Researcher: The binder covers a mostly helical surface, with some adjoining loop residues, on a Wadjet protein JetD C-terminal domain-containing protein from Cryobacterium.

The target sequence is: MRVIYWGDLDSDGFAILHALPSTCDDVTSVLMDETVLLQFRDLWVSEPRAAGGTYPTLTGSEQVALMRIRSEGNVRLEQERIEWNYALGRLLEVATQI

The starting antibody Fv, numbered sequentially along each chain, is: VH: EVQLQQSGPELVRPGASMKISCKASGYTFTDSYMNWVKQSHGKNLEWIGLILTYIGVASYNQKFKGKATLTVDKSSSTAYMELLSLTSEDSAVYYCARNAFGKGFGGPFAYWGQGTTLTVSS VL: QAVVTQESALTTSPGETVTLTCRSSTGAITTSNYANWVQEKPDHLFTGLIGGTSNRLPGVPARFSGSLIGDKAALTITGAQTEDEAIYFCALDLGATVVFGGGTKLTVL

Structure prediction before any mutation:
């Protein structure tokens, strides 16, 4: 079963993504990379309860996004604030494998 | 309180490599990222890249890929930039610069090292 | 490849308000490409002033402010002082890369 995951770009969102492979064989994140994080910087908010620790099941690109979040003082980009036309384009690419 | 102490000036021959250090103090080294900047002819600034200090992963300005390598030593709170295959065009002053964070969304260039002058001559 | 353009030099007097501008060759500067302002004083003394277009960095005097004006980023010094004589760089953060302007030499007479 293929799982496509799109969560908030914050420590908690990456903690959930990290846990998914224990119950799912094929997990792909969408819109959870450094490029998306940086494109929507004017939408960032502070994360008052940032989780620490390591998340070894994350891909290299997911690790970079997480560490950038932490290095900016524990920010959060809420998934619902991302412009829908941008998000829909990326979701369709992943779903159709284009 | 935040201090970035860079290694001293260097005179090197063309074709050599050299490494500049940037020792951080006054904050938790792994809570930030570190930028490197080149200043040519005492005026023009170019961003070289940054390194996420906790995981040691660097992102580079395309112009400096293959020229610069960014690394860190977390145990000594020190960032490094190695410059390869030096030519006279690499003669410049190089800076490390730490981002701002905490309250609000800072930028990449809050605190600067004192600069390291590199002279490449035959 | 953006080119970031600043005035090469400006002159002001103590107590006056002066505005430095920063323009991108690729179009209007918006809230999604952060402008950052840095001060260089003699002997390579660099200090960050403004991050994220308008956020004054710690320890920076309140007379410094950053904003967007039309399609440009701006650094405004309200009530310039003689110690404000310096070179001011704009750095445009485009996400994947950062591009510096050529710097503005501010003279305070």
């Amino acid at each position: 079963m293929r799982v496509i995951y799109w969560g908030d770009l914050d420590s908690d969102g990456f903690a959930i993504l990290h846990a998914l492979p224990s119950t799912c064989d094929d997990v792909t994140s969408v819109l959870m990379d450094e490029t998306v994080l940086l494109q929507f910087r004017d939408l960032w908010v502070s994360e008052p309860r940032a989780a620490g620790g390591t998340y070894p099941t994350l891909t290299g690109s997911e690790q970079v996004a997480l560490m950038r979040i932490r290095s900016e003082g524990n920010v959060r980009l809420e998934q619902e604030r991302i412009e829908w036309n941008y998000a829909l384009g990326r979701l369709l690419e992943v779903a159709t494998q284009i | 309180e935040v201090q970035l102490q860079q290694s001293g000036p260097e005179l090197v021959r063309p074709g050599a490599s050299m490494k500049i250090s940037c020792k951080a103090s006054g904050y938790t080294f792994t809570d930030s990222y570190m930028n490197w900047v080149k200043q040519s002819h005492g005026k023009n600034l170019e961003w070289i890249g940054l390194i996420l200090t906790y995981i040691g992963v660097a992102s580079y300005n395309q112009k400096f890929k293959g020229k610069a390598t960014l690394t860190v030593d977390k145990s000594s709170s020190t960032a490094y930039m190695e410059l390869l295959s030096l030519t006279s065009e690499d003669s410049a002053v190089y800076y490390c610069a730490r981002n701002a964070f905490g309250k609000g969304f800072g930028g990449p260039f809050a605190y600067w090292g004192q600069g390291t002058t590199l002279t490449v001559s035959s | 490849q953006a080119v970031v353009t600043q005035e090469s030099a400006l002159t002001t007097s103590p107590g006056e308000t002066v505005t430095l501008t920063c323009r991108s060759s690729t179009g209007a500067i918006t809230t999604s490409n952060y402008a950052n302002w840095v001060q260089e004083k003699p002997d390579h003394l660099f200090t960050g002033l403004i991050g994220g277009t308008s956020n004054r960095l710690p320890g920076v005097p309140a007379r410094f402010s950053g904003s967007l004006i039309g399609d440009k980023a701006a650094l405004t010094i309200t009530g310039a002082q003689t110690e404000d004589e310096a070179i001011y760089f704009c750095a445009l953060d485009l996400g994947a890369t950062v591009v510096f302007g050529g710097g503005t030499k501010l003279t305070v007479l």

Modeller: The heavy chain lies mainly over the target's Val64 to Gly73, and the light chain meets its Arg41 and Asp42. Every complex here is computed, so the structures and binding outcomes are predictions, not measurements.

Researcher: The first round is heavy-chain p.Tyr33Arg. The tyrosine rests against target Arg68 and Glu72, hydrogen-bonding to the latter. What happens?

Modeller: It scores far below the reference, meaning the best design so far, here the starting one. No reliable pose emerges. Arginine may be repelled by target Arg68, and it lacks the ring.

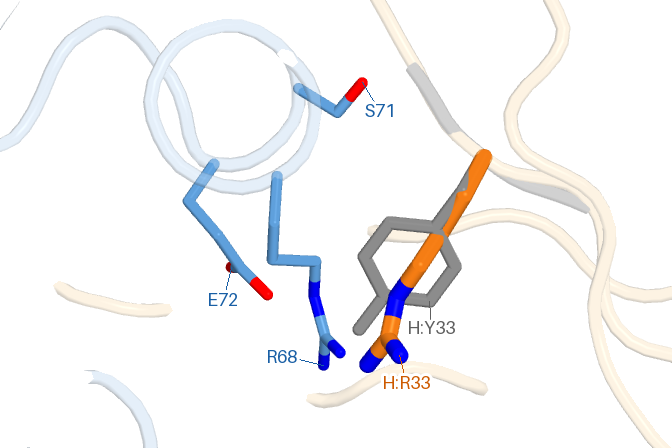
Heavy-chain p.Tyr33Arg is overlaid on the earlier pose, with the old side chain gray, the new one orange, and target Arg68, Ser71 and Glu72 blue. Throughout, dashed lines are the polar contacts of just the one model drawn; only those that persist from model to model count as bonds in the text.

Researcher: What about heavy-chain p.Ile55Ser with p.Phe101Ile? The isoleucine sits against target Val64 and Met67, while the phenylalanine grazes Ser71, Glu72 and Gly73.

Modeller: The pair scores far below the reference and cannot be placed confidently. Losing hydrophobic cover could be responsible, but this round cannot separate the changes.

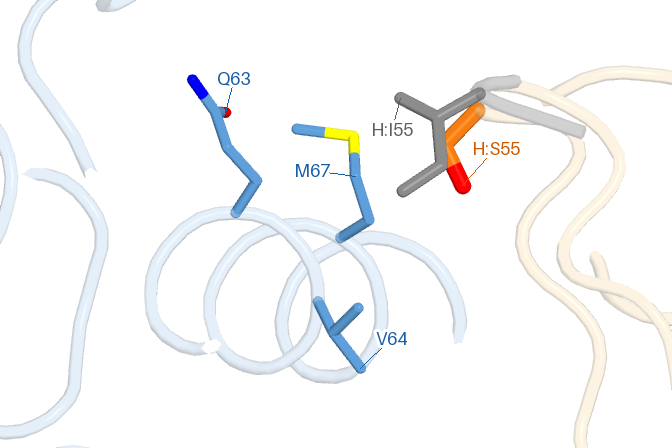
Heavy-chain p.Ile55Ser is overlaid on the earlier pose beside target Gln63, Val64 and Met67.

Researcher: And heavy-chain p.Phe101Ile alone, replacing that same grazing ring?

Modeller: That scores level with the reference, which stays. Isoleucine brushes target Ser71 and Gly73, and heavy-chain Ser32 loses its backbone hydrogen bond to Ser71. This points to p.Ile55Ser as the likelier cause of the previous drop.

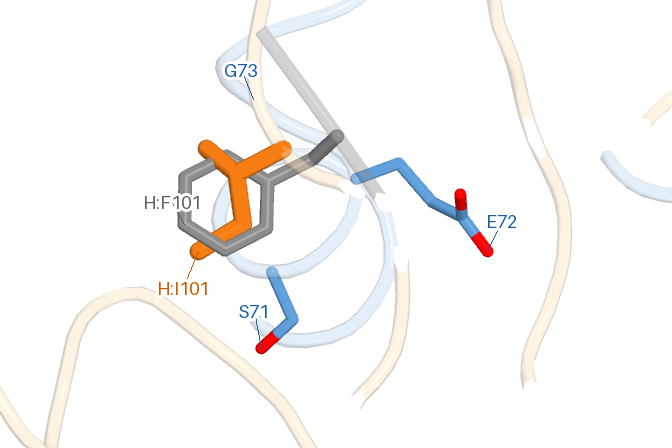
Heavy-chain p.Phe101Ile appears with target Ser71, Glu72 and Gly73.

Researcher: How do heavy-chain p.Gly102Lys and light-chain p.Gly95Ala fare together? The first glycine skims target Gly73, the second Leu38 and Arg41.

Modeller: They score far below the reference, without a dependable pose. Either loop may need glycine's small size or backbone freedom.

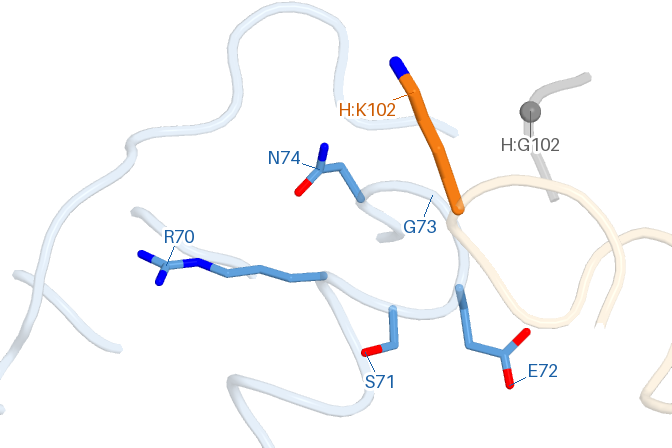
Heavy-chain p.Gly102Lys is overlaid on the earlier pose beside target Arg70 through Asn74.

Researcher: Next, heavy-chain p.Tyr33Met joins p.Phe105Thr. The tyrosine contacts target Arg68 and Glu72, and the phenylalanine lies against Trp44, Val45 and Val75.

Modeller: This variant scores far below the reference, and its placement is uncertain. Both changes remove aromatic packing, so either could be costly.

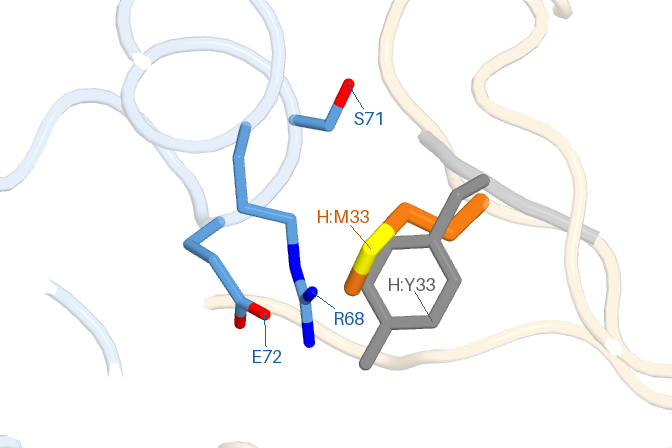
Heavy-chain p.Tyr33Met is overlaid on the earlier pose beside target Arg68, Ser71 and Glu72.

Researcher: What of heavy-chain p.Tyr54Arg with light-chain p.Asp93Ser? The tyrosine leans on target Met67. The aspartate holds target Arg41 through a salt bridge, packing and a backbone hydrogen bond.

Modeller: Together they score far below the reference, with no trustworthy pose. The missing salt bridge or added positive charge near target Arg70 might explain it.

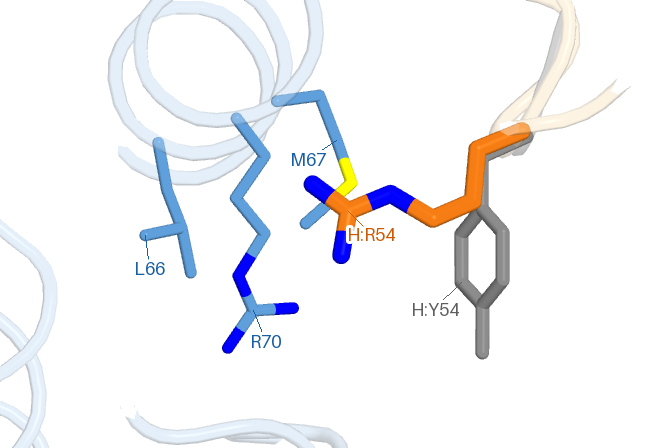
Heavy-chain p.Tyr54Arg is overlaid on the earlier pose beside target Leu66, Met67 and Arg70.

Researcher: And heavy-chain p.Tyr54Glu, at that same contact with target Met67?

Modeller: It scores above the reference and replaces it. Glutamate still lies against Met67, while heavy-chain Ser32 loses its backbone bond to target Ser71. These contacts don't explain the gain.

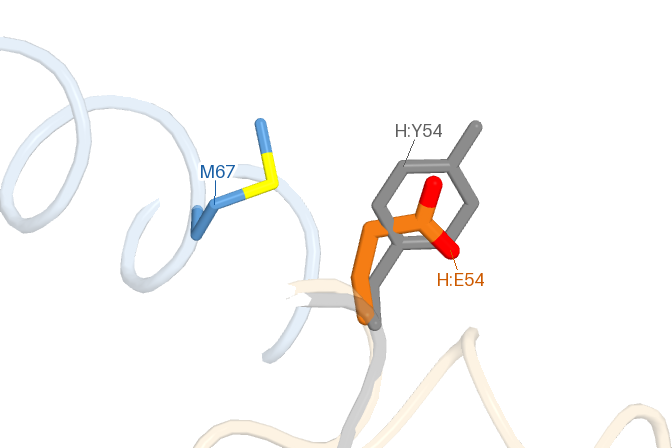
Heavy-chain p.Tyr54Glu appears with target Met67.

Researcher: Now heavy-chain p.Glu54Ile comes with light-chain p.Thr31Leu. The glutamate touches target Met67, and the threonine packs against and hydrogen-bonds to target Asp42.

Modeller: The result scores about even with the reference, so neither is kept. Isoleucine maintains the Met67 contact, leucine only grazes Asp42, and light-chain Tyr34 loses its hydrogen bonds to the target backbone at Arg41 and Asp42. Those bonds may be dispensable, or the changes may offset each other.

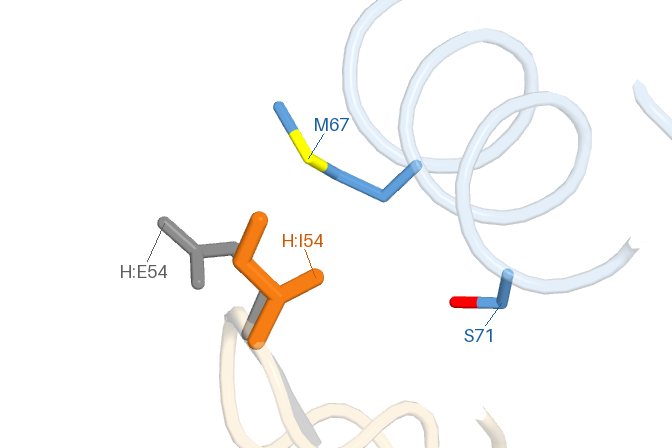
Heavy-chain p.Glu54Ile appears with target Met67 and Ser71.

Researcher: What follows from heavy-chain p.Leu50Tyr plus p.Phe101Tyr? The leucine just reaches target Arg68, and the phenylalanine now rests on Glu72 and Gly73.

Modeller: Scoring above the reference, both are carried forward. Heavy-chain Tyr50 hydrogen-bonds to target Glu34 and Arg68, heavy-chain Tyr101 keeps the old packing, and heavy-chain Tyr33 gains a hydrogen bond to Arg68. The richer polar network plausibly helps, though neither change is isolated.

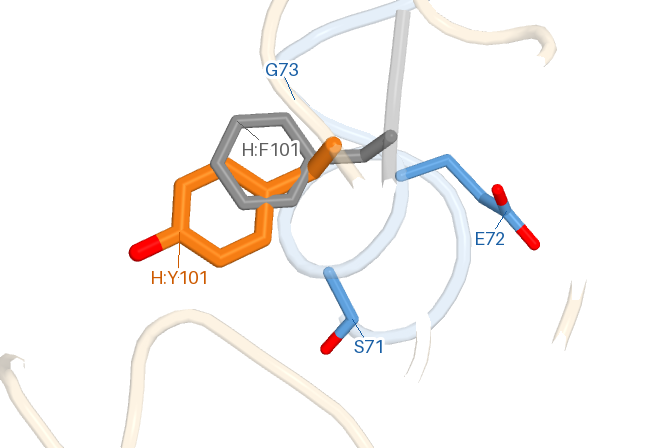
Heavy-chain p.Phe101Tyr appears with target Ser71, Glu72 and Gly73.

Researcher: How about heavy-chain p.Ser32Gly? In this reference, the serine's backbone again bonds to target Ser71.

Modeller: Glycine scores below the reference. The bond survives, so contacts don't account for the decline. Perhaps the loop becomes too flexible.

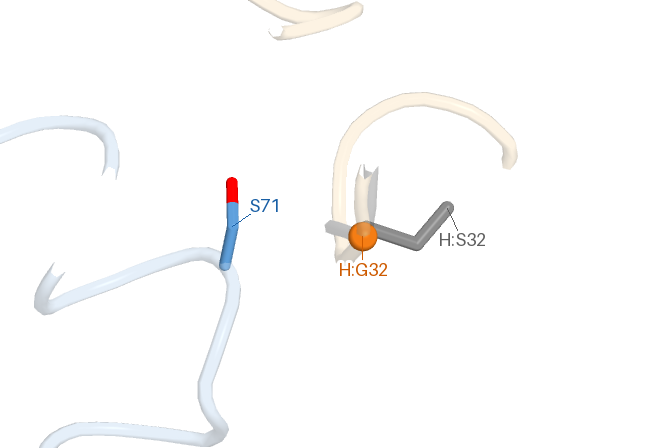
Heavy-chain p.Ser32Gly appears with target Ser71.

Researcher: Heavy-chain p.Leu52Arg replaces a leucine nestled against target Val64, Met67 and Arg68. How does it do?

Modeller: It scores far below the reference and yields no convincing pose. A long, positive side chain probably suits neither the hydrophobic patch nor the neighbouring Arg68.

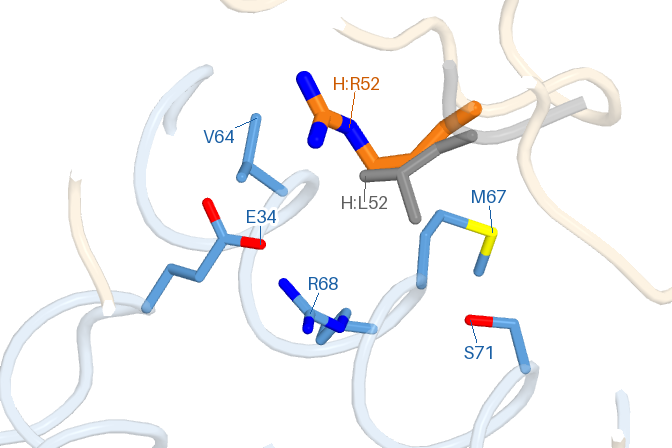
Heavy-chain p.Leu52Arg appears with target Glu34, Val64, Met67, Arg68 and Ser71.

Researcher: And heavy-chain p.Asp31Ser, where the aspartate skims target Arg70 and Ser71?

Modeller: It scores level with the reference and is not retained. Serine makes the same faint contacts, suggesting the charge matters little there.

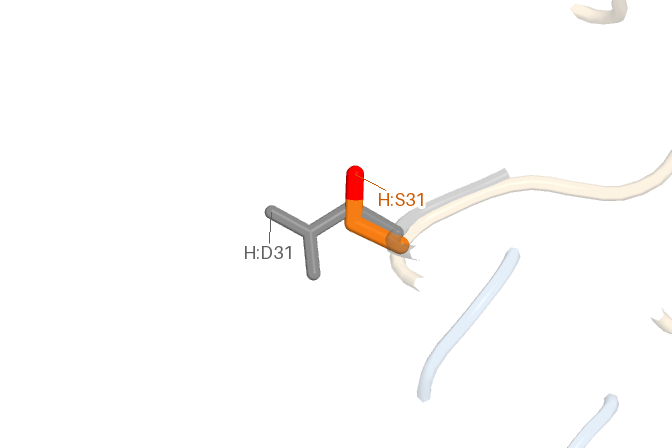
Heavy-chain p.Asp31Ser appears with no target residue close enough to draw.

Researcher: What does heavy-chain p.Val57Trp do? The valine sits against target Val64.

Modeller: The variant and the reference score alike, so valine stays. Tryptophan also meets Val64, while light-chain Asp93 loses its packing against target Arg41. The extra bulk seems to bring no net benefit.

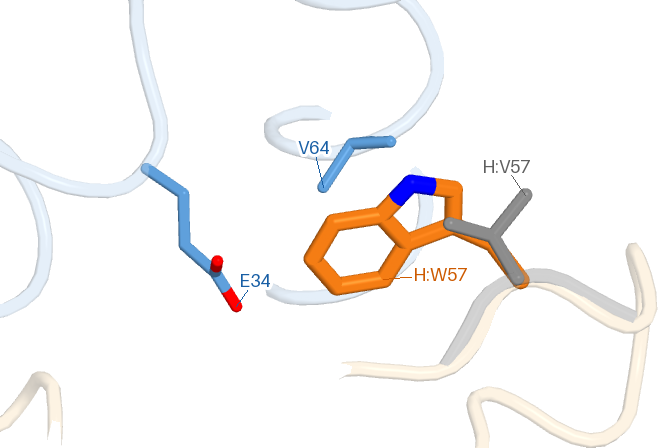
Heavy-chain p.Val57Trp appears with target Glu34 and Val64.

Researcher: Consider heavy-chain p.Tyr33Ile. The tyrosine now hydrogen-bonds to target Arg68 and Glu72 and lies along Arg68.

Modeller: That scores far below the reference. Isoleucine touches Arg68 and Ser71 but makes neither bond. Heavy-chain Leu52 also loses its packing against target Met67, as does heavy-chain Val57 against Val64. Hydrophobic contact alone apparently cannot replace the ring and its hydroxyl.

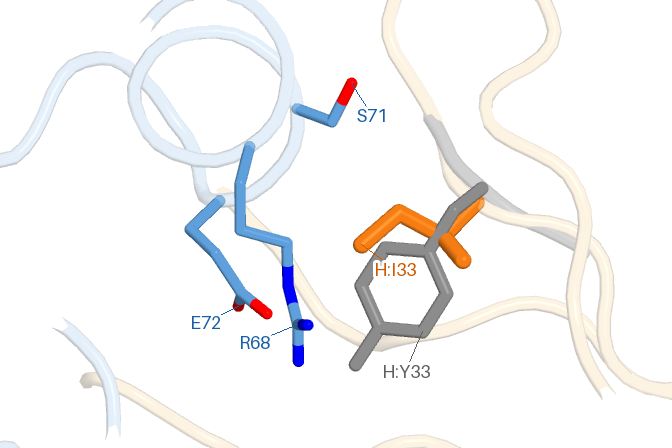
Heavy-chain p.Tyr33Ile appears with target Arg68, Ser71 and Glu72.

Researcher: What about heavy-chain p.Gly104Pro, at a glycine with no consistent target contact?

Modeller: Proline scores on a par with the reference and is not adopted. It likewise makes no lasting contact, although heavy-chain Tyr101 gains packing against target Ser71. The loop seems to tolerate stiffening here.

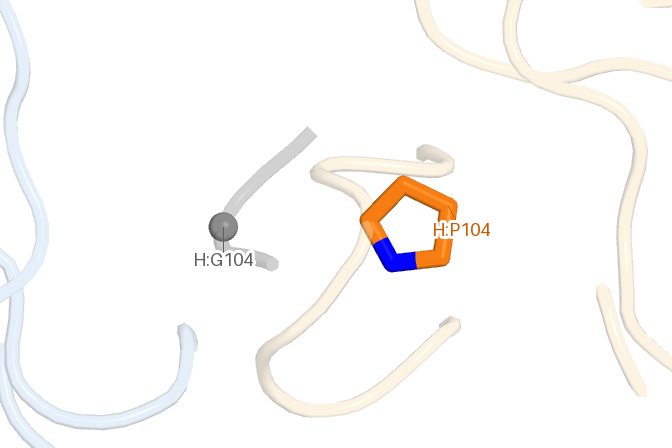
Heavy-chain p.Gly104Pro appears with the old binder overlaid on the new pose and no target residue near enough to draw.

Researcher: And heavy-chain p.Ser32His, at the serine whose backbone bonds to target Ser71?

Modeller: Histidine scores above the reference and is carried forward. It only brushes Ser71, without that bond, so the contacts leave the gain unexplained. An effect on loop shape could fit both this and the glycine result.

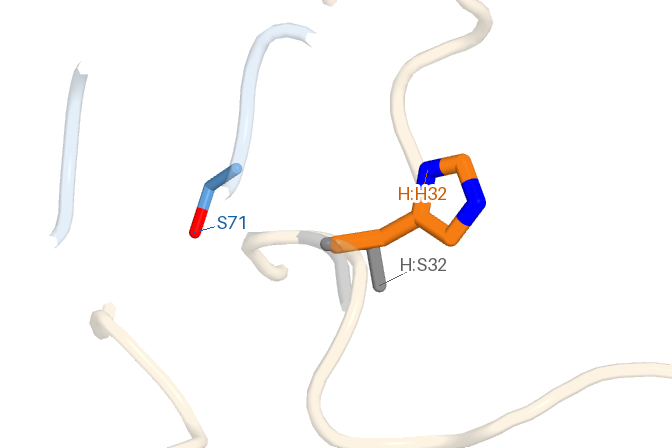
Heavy-chain p.Ser32His appears with target Ser71.

Researcher: How does heavy-chain p.Tyr101Ile compare? The tyrosine rests on target Glu72 and Gly73.

Modeller: It scores about the same as the reference, so tyrosine remains. Isoleucine covers the same residues. Since it also matches phenylalanine here, heavy-chain Tyr50 looks the likelier source of the earlier paired gain, though that change is never tested alone.

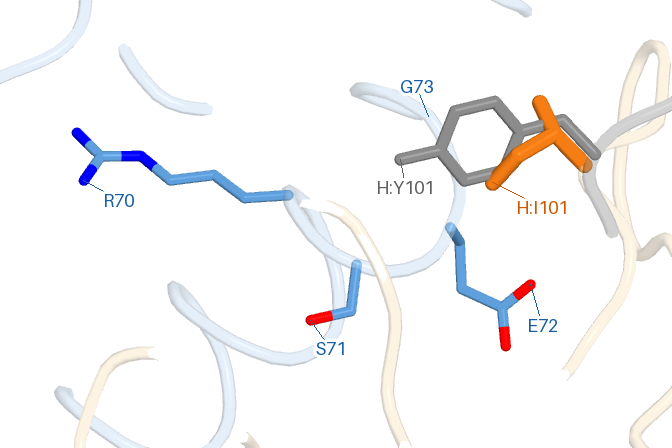
Heavy-chain p.Tyr101Ile appears with target Arg70 through Gly73.

Researcher: What about heavy-chain p.Tyr33Arg with p.Val57Phe? The tyrosine bonds to target Arg68 and Glu72 and packs against Arg68 and Ser71. The valine now only grazes target Val64.

Modeller: The combination scores far below the reference and has no reliable pose. Arginine is the probable cause, given its earlier effect alone and the tolerance for tryptophan at heavy-chain position 57.

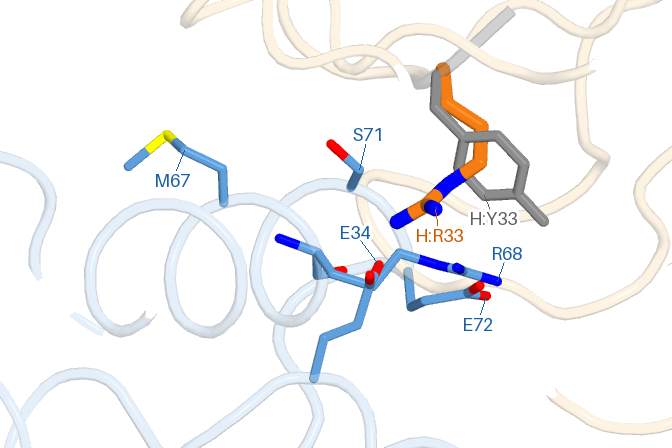
Heavy-chain p.Tyr33Arg is overlaid on the earlier pose beside target Glu34, Met67, Arg68, Ser71 and Glu72.

Researcher: Which design comes out best overall?

Modeller: The one carrying heavy-chain p.Ser32His, p.Leu50Tyr, p.Tyr54Glu and p.Phe101Tyr, with the light chain unchanged. It scores far above the start in predicted binding, and its modelled interface is moderately confident.

Its sequence is: VH: EVQLQQSGPELVRPGASMKISCKASGYTFTDHYMNWVKQSHGKNLEWIGYILTEIGVASYNQKFKGKATLTVDKSSSTAYMELLSLTSEDSAVYYCARNAYGKGFGGPFAYWGQGTTLTVSS VL: QAVVTQESALTTSPGETVTLTCRSSTGAITTSNYANWVQEKPDHLFTGLIGGTSNRLPGVPARFSGSLIGDKAALTITGAQTEDEAIYFCALDLGATVVFGGGTKLTVL

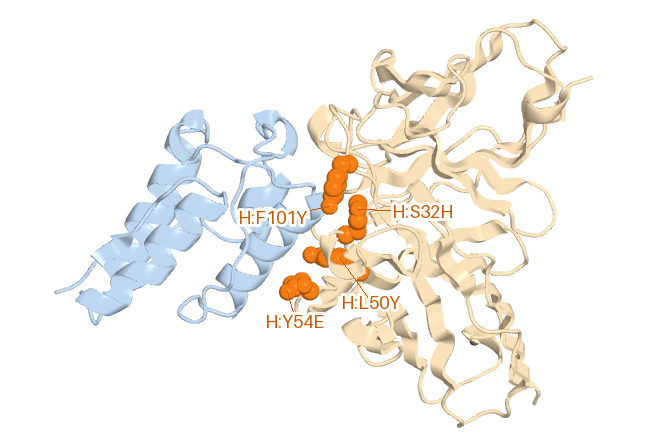
The whole final complex shows the target in pale blue, the binder in pale orange, and side chains differing from the start as orange spheres.

Researcher: So what does this target want from a binder?

Modeller: The predictions favor tyrosines at heavy-chain positions 33 and 50, hydrogen-bonding among target Glu34, Arg68 and Glu72. Beside them, they favor hydrophobic heavy-chain Leu52 and Ile55 over target Val64 and Met67. The best model also keeps aromatic heavy-chain Phe105 on target Trp44 and acidic light-chain Asp93 against target Arg41, although both are tested only in paired changes. Heavy-chain Asn99 bonds to the backbone of target Ser71 but is untested.

Heavy-chain His32 and Glu54 are favored for unclear reasons, while heavy-chain positions 31, 57, 101 and 104 tolerate some variety. The predictions argue against replacing heavy-chain Tyr33, putting arginine at heavy-chain position 52 or putting glycine at position 32. More tentatively, they discourage a small polar residue at heavy-chain position 55 and adding side chains to heavy-chain Gly102 and light-chain Gly95 together.